Side-chain replacements in a nanobody against a Bacteroidales nucleotidyl transferase domain protein

The target is a polymerase nucleotidyl transferase domain-containing protein from unclassified Bacteroidales.

Target sequence: MVSEYCIRILNENLPVMKEKYGVTGLCLYGSTARGDNNEDSDVDILVDMPPKIFLMSGLKNFLEQILCTSVDLVRRHSHLSAKFLNQISRDGIKIL

Starting nanobody, numbered sequentially along its chain: EVQLVESGGGLVQAGGSLRLSCVASGITISGRQMAWYRQPPGNERDWVATIVRELILYADSVKGRFTVSRDNAKNTLYLQMNSLEPEDTATYYCWDAPEGIWGQGTLVTVSS

Structure prediction before any mutation:
């Protein structure tokens, strides 16, 4: 999965993610964001959204469908480490 | 304080060209993730293009017609729009990803 494809697909589907899943922030990170991913790499996504299990599961399935690959979805919350968030701030690609 | 100021919008006939400018202050744009979006009248903002590190990415609807560039000396991001069509009519916004800041927008109207 190339980062260009991911960025385009995510931007094109923002309205659905905002309306249906309550997404208010979206950031691509990890190997896909850095451009050093391979075919077996998960697409790593940090999301701002309500902490509801059904919405999270629905969004993950939706993302895997539109990106045609496995997605590792992490919701932003106060217990995420500063080190993790700083790395995303440096290397991530913010969609929303 | 980060501020983005777009300019260069206006009225143009179909097939024409415009160059939009986004002057940044409070940040240095070199190497920075930035983007262009547009909001057609009565619609939500649509993604136009993103510049991130060495990559410049375009929405399919503008690929081949629009070009993003930046002038680091002027701290300015550009959107060159060629072969304009009436459906390109929108308010165009510059976006700074790290701070999540939008400019005020510049209106582009393309007449048939």
């Amino acid at each position: 999965m190339v980062s260009e494809y991911c960025i385009r697909i995510l931007n094109e589907n923002l309205p659905v993610m905002k309306e249906k899943y309550g997404v208010t922030g979206l950031c691509l990170y990890g190997s896909t964001a850095r451009g050093d991913n391979n075919e077996d790499s998960d697409v790593d996504i940090l999301v701002d959204m309500p902490p509801k299990i059904f919405l999270m599961s629905g969004l993950k399935n939706f993302l895997e469908q539109i990106l045609c690959t496995s997605v590792d979805l992490v919701r932003r919350h106060s217990h995420l480490s500063a080190k993790f968030l700083n790395q995303i701030s440096r290397d991530g690609i913010k969609i929303l | 304080e980060v501020q983005l100021v777009e300019s260069g919008g206006g009225l143009v006939q179909a097939g024409g060209s415009l160059r939009l400018s986004c002057v940044a202050s409070g940040i240095t744009i070199s190497g920075r993730q930035m983007a262009w979006y547009r909001q057609p009248p009565g619609n939500e903002r649509d993604w136009v293009a993103t510049i991130v590190r060495e990559l410049i990415l375009y929405a399919d609807s503008v690929k081949g017609r629009f070009t993003v560039s930046r002038d680091n000396a002027k701290n300015t991001l550009y959107l060159q729009m060629n072969s304009l069509e009436p459906e390109d009519t929108a308010t165009y916004y510059c976006w700074d990803a790290p701070e999540g800041i939008w400019g005020q927008g510049t209106l582009v109207t393309v007449s048939s």

All structures and binding outcomes here are computational predictions, not measurements.

1. The first variant changes the binder from L to D at position 57 in CDR2 and from A to I at position 97 in CDR3. L57 rests against target E4 and I7, while A97 grazes target K94. The pair ranks worse than the starting sequence, and no reliable binding geometry emerges. An acid beside target E4 may be repelled, but either replacement could be responsible.

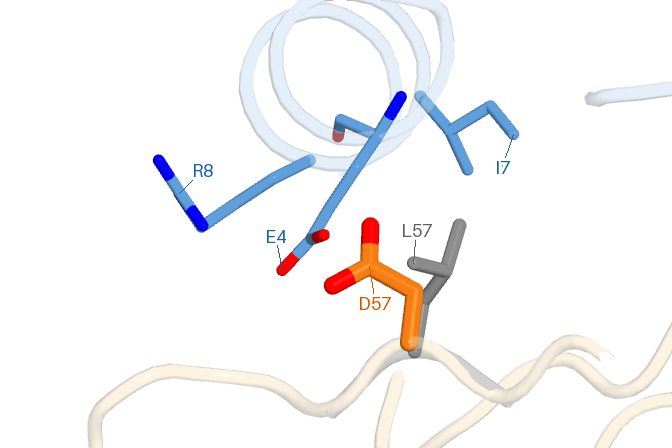
L to D at position 57, overlaid on the earlier pose near target E4, I7 and R8, with the old side chain gray, the new one orange and target residues blue. Throughout, dashed lines are the polar contacts of just the one model drawn; the text goes by what most predictions agree on, which may be fewer bonds.

2. Again from the starting sequence, the replacements are E to S at position 54 in CDR2 and E to N at position 99 in CDR3. Neither glutamate holds a lasting contact with the target. The calculation disfavors the variant and cannot place it reliably. The contacts do not explain why.

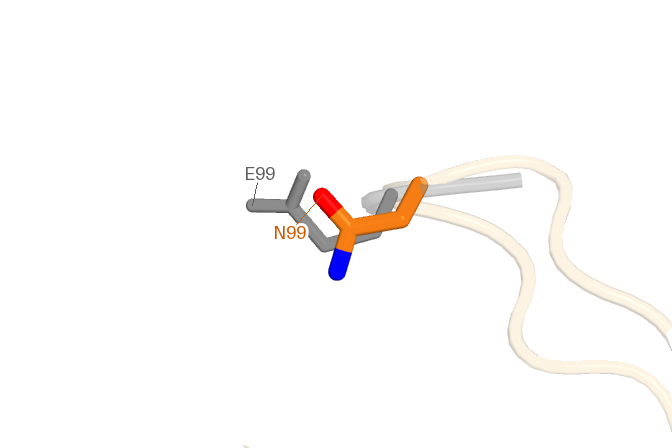
E to N at position 99, with no target residue near enough to draw.

3. Two CDR2 neighbors change, V to F at position 52 and R to N at position 53. V52 lies against target I93, and R53 hydrogen-bonds to the backbone of target A33. Together the replacements are expected to hurt. The pose is uncertain, but the ring may be too bulky, or asparagine too short to reach the target backbone.

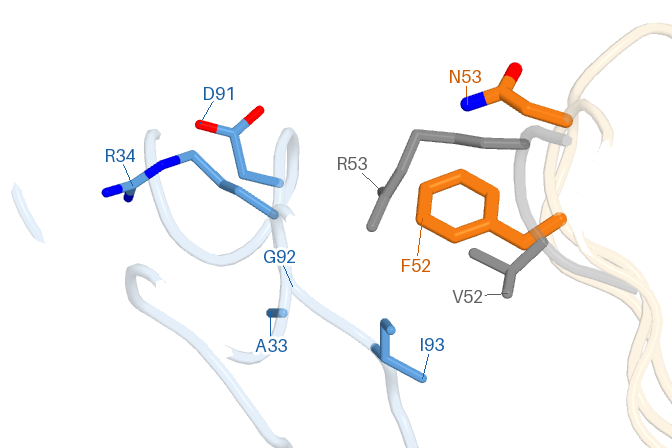
V to F at position 52 and R to N at position 53, overlaid on the earlier pose near target A33, R34 and I93.

4. Also in CDR2, T to V at position 50 accompanies Y to R at position 58. T50 has no consistent target partner, and Y58 only brushes target R8. This combination is predicted to be harmful, and it yields no trustworthy pose. Repulsion between the new arginine and target R8 is one possible cause.

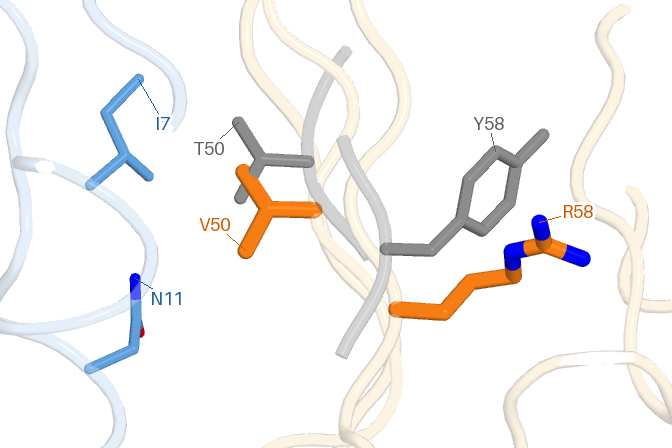
T to V at position 50 and Y to R at position 58, with target I7 and N11.

5. The single replacement L to V at position 57 shortens the side chain that meets target E4 and I7. The variant ranks far better and becomes the parent sequence. V57 keeps both contacts and adds target R8. Elsewhere, binder Q33 gains packing against target K94, while framework Y37 loses its hydrogen bond to the backbone of target I95. A smaller nonpolar group probably lets the binder settle more comfortably against the target helix.

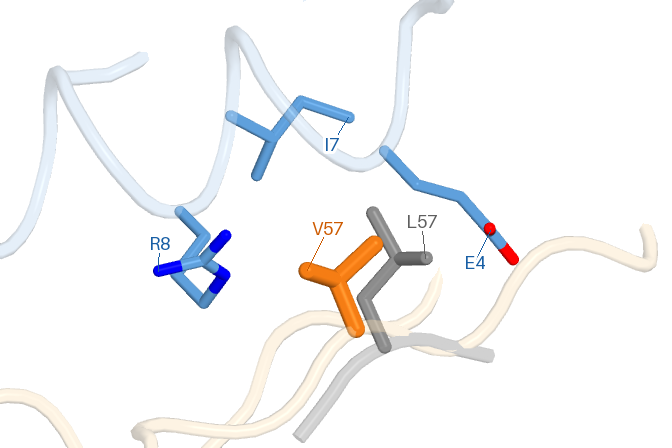
L to V at position 57, with target E4, I7 and R8.

6. Y to F at position 58 removes the hydroxyl from a binder ring that skims target R8. The replacement is predicted to be harmless but brings no gain, so the parent sequence keeps Y58. F58 touches R8 just as lightly, suggesting that the hydroxyl contributes little.

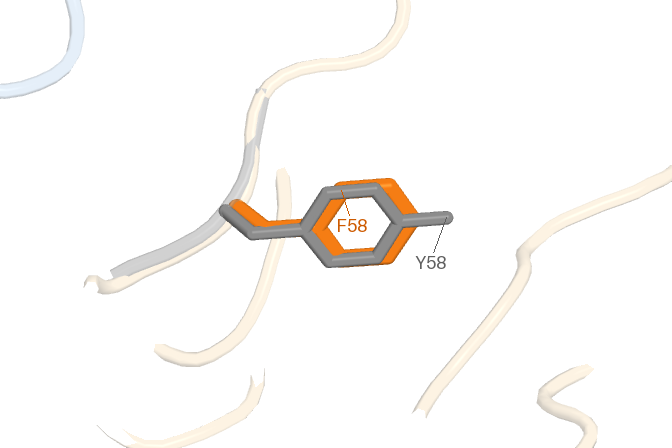
Y to F at position 58, with no target residue close enough to show.

7. This variant combines V to P at position 52 with V to I at position 57. In the parent sequence, V52 only grazes target I93, while V57 sits against target E4, I7 and R8. The calculation strongly disfavors the pair and finds no dependable pose. Proline may distort CDR2, or isoleucine may restore unwanted bulk, but their effects cannot be separated.

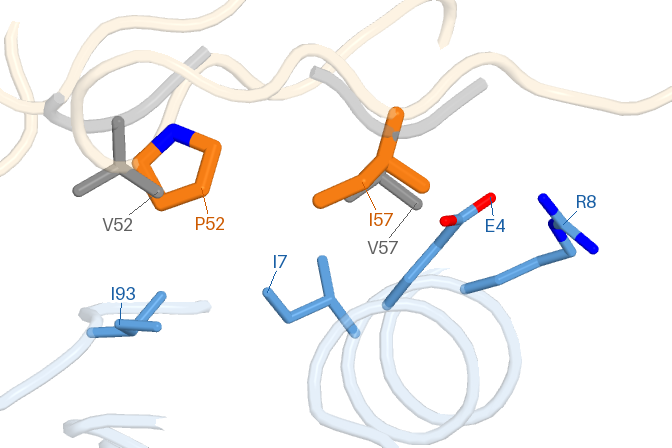
V to P at position 52 and V to I at position 57, with target E4, I7, R8 and I93.

8. V to D at position 57 puts a carboxylate where the binder's valine meets target E4, I7 and R8. It is expected to hurt greatly, and the complex cannot be modelled with confidence. Aspartate is probably a poor partner for the hydrocarbon of I7 and the negative charge of E4, even with R8 nearby.

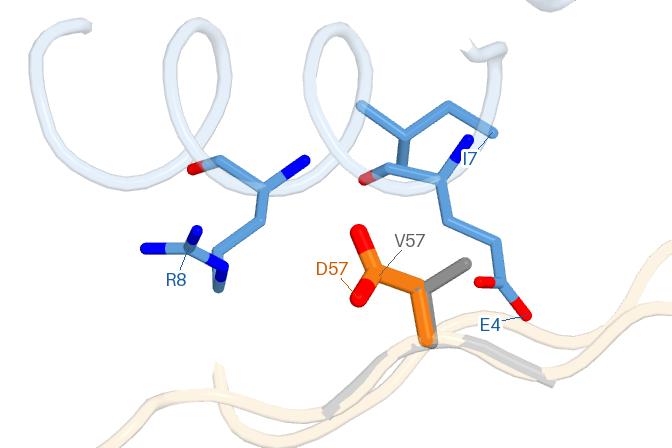
V to D at position 57, overlaid on the earlier pose beside target E4, I7 and R8.

9. In CDR3, the replacement is A to V at position 97. In the parent sequence, A97 nestles against target K94 and hydrogen-bonds to it through the binder backbone. The variant ranks worse. V97 still contacts K94, but the hydrogen bond disappears, as does the packing of binder W95 against that lysine. The branched side chain may push K94 out of position.

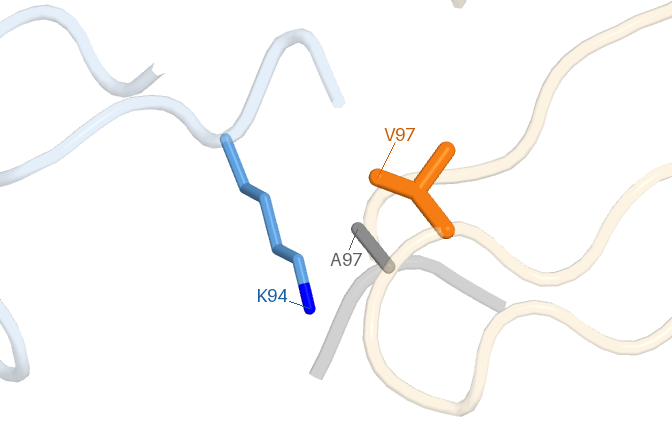
A to V at position 97, with target K94.

10. V to A at position 57 comes with A to R at position 59, both in CDR2. V57 contacts target E4, I7 and R8, and A59 just reaches target E12. The pair is predicted to be helpful, and both replacements enter the parent sequence. A57 retains E4 and I7, R59 lightly touches R8 and E12, and binder T50 now meets target I7. Framework D60 loses a salt bridge with target R8 but also escapes the like charge of E12. A closer fit or better charge balance could explain the gain, though neither replacement is tested alone.

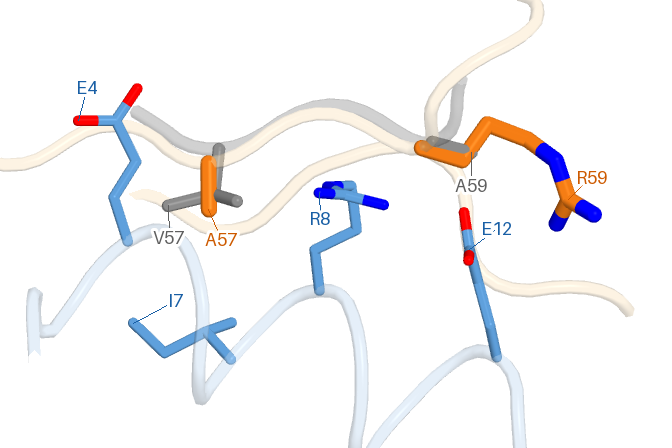
V to A at position 57 and A to R at position 59, with target E4, I7, R8 and E12.

11. P to A at position 98 replaces a CDR3 proline in marginal contact with target K94. The ranking is essentially unchanged, and P98 stays. A98 has no persistent target contact, so the proline's light touch appears dispensable.

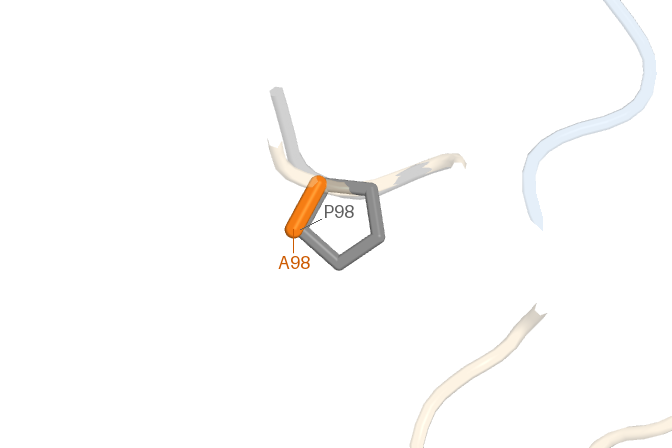
P to A at position 98, with no target residue within drawing range.

12. Q to N at position 33 shortens a CDR1 side chain that lies along target I93 and K94 and hydrogen-bonds to the K94 backbone. The calculation disfavors this replacement. N33 keeps the hydrogen bond but loses the packing, which suggests that glutamine's extra methylene supplies useful contact surface.

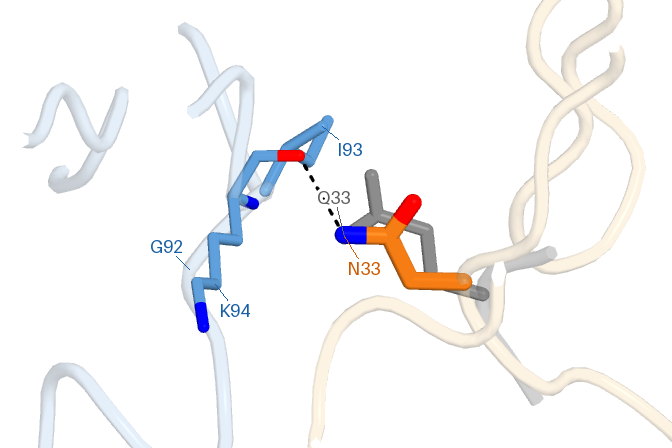
Q to N at position 33, with target G92, I93 and K94.

13. T to I at position 50 is paired with Y to F at position 58. Binder T50 now rests on target I7, and Y58 brushes target R8. The variant ranks far worse than the parent sequence. I50 still meets I7, and F58 grazes target E4 and R8. Binder D60 trades its backbone hydrogen bond to target E12 for a salt bridge with R8, and like charges approach: D60 near E12, and binder K63 near R8. Since F58 alone is neutral in an earlier parent sequence, the larger I50 is the likelier cause, perhaps by shifting the binder.

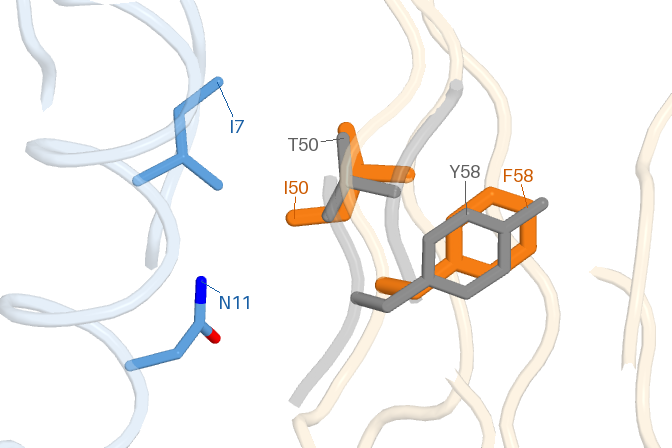
T to I at position 50 and Y to F at position 58, with target I7 and N11.

14. V to M at position 52 lengthens the binder side chain that lies against target I93. This is expected to hurt. M52 maintains that contact, but neighboring R53 loses its hydrogen bond to the backbone of target A33. The longer chain may displace this part of CDR2.

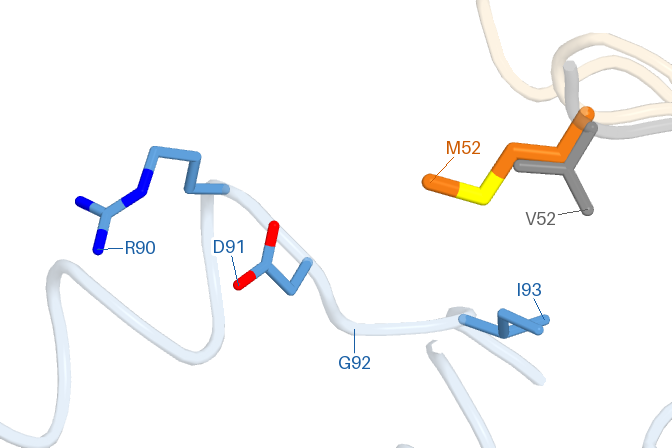
V to M at position 52, with target R90, D91, G92 and I93.

15. Two binder arginines change, R to Y at position 53 and R to D at position 59. R53 bonds to the backbone of target A33, while R59 lightly contacts target R8 and E12. The combination is predicted to be very harmful. Y53 finds no stable partner, and D59 sits near the like charge of E12. Binder D60 regains its salt bridge with R8 but also nears E12, and binder K63 approaches R8. Both the lost hydrogen bond and charge repulsion plausibly contribute.

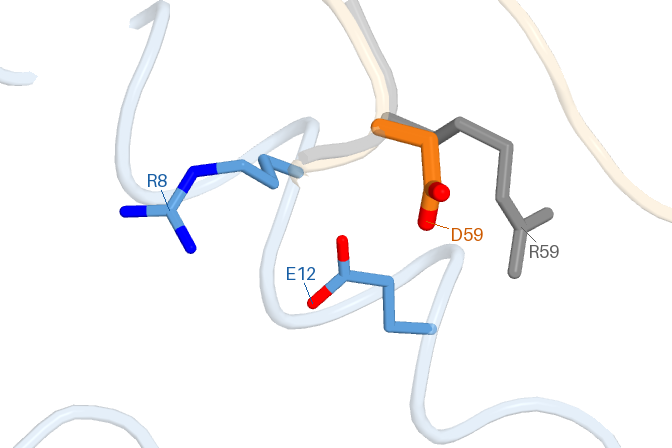
R to D at position 59, with target R8 and E12.

16. A to S at position 97 adds a hydroxyl to the binder residue that holds target K94 through packing and a backbone hydrogen bond. The variant is disfavored by the calculation. S97 keeps only a faint contact with K94 and loses the bond. A polar group probably suits the lysine's hydrocarbon stem less well than a methyl does.

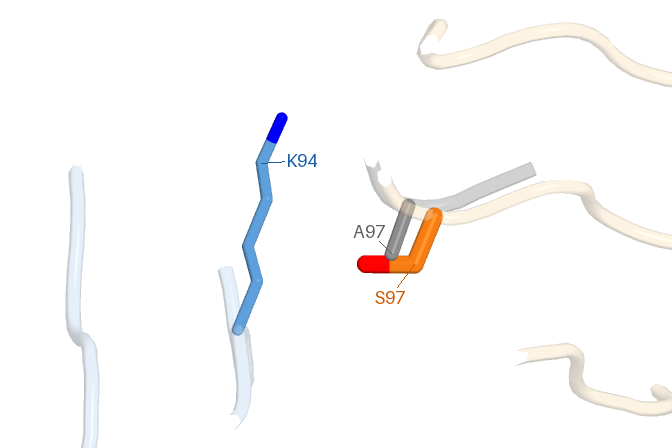
A to S at position 97, with target K94.

17. Y to L at position 58 exchanges the binder ring that grazes target R8 for an aliphatic side chain. It ranks about the same, and the parent sequence is retained. L58 lightly touches target E4 and R8, and binder K63 comes near the like charge of R8 without evident cost. An aromatic ring seems unnecessary here.

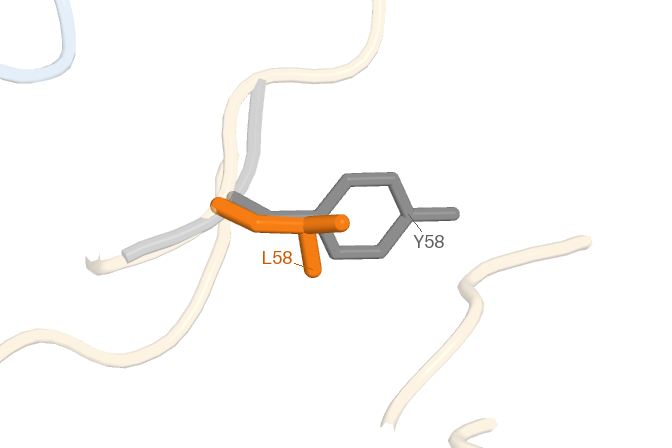
Y to L at position 58, with no target residue near enough to appear.

The best design overall is variant 10, which differs from the start by L to A at position 57 and A to R at position 59. It ranks far better than the starting nanobody, and its interface is predicted with confidence.

Final sequence: EVQLVESGGGLVQAGGSLRLSCVASGITISGRQMAWYRQPPGNERDWVATIVRELIAYRDSVKGRFTVSRDNAKNTLYLQMNSLEPEDTATYYCWDAPEGIWGQGTLVTVSS

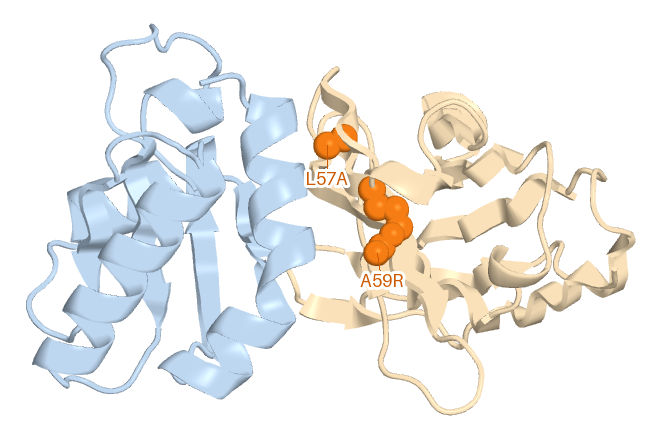
The whole final complex, with the target pale blue, the binder pale orange and the side chains that differ from the start as orange spheres.

Against the target helix bearing E4 and I7, the predictions favor a small nonpolar residue at binder position 57: valine, or alanine together with R59. Binder T50 and L55 also cover target I7. The framework contributes too, with W47 against target R8 and N11, the D60 backbone bonded to target E12, and K63 in a salt bridge with target E4.

Along the target strand bearing I93 and K94, they favor the full length of glutamine at binder position 33, a compact valine at 52, and alanine at 97, which shares K94 with binder W95. Arginine at 53 supplies a long hydrogen-bond donor that reaches the backbone of target A33. Position 58 tolerates F or L, and position 98 tolerates A.

The calculations argue against an acid at 57, a shorter amide at 33, a longer side chain at 52, and a larger or more polar one at 97. On the weaker evidence of paired replacements, they also discourage extra bulk at 50, proline at 52, loss of arginine at 53 and an acid at 59 facing target E12.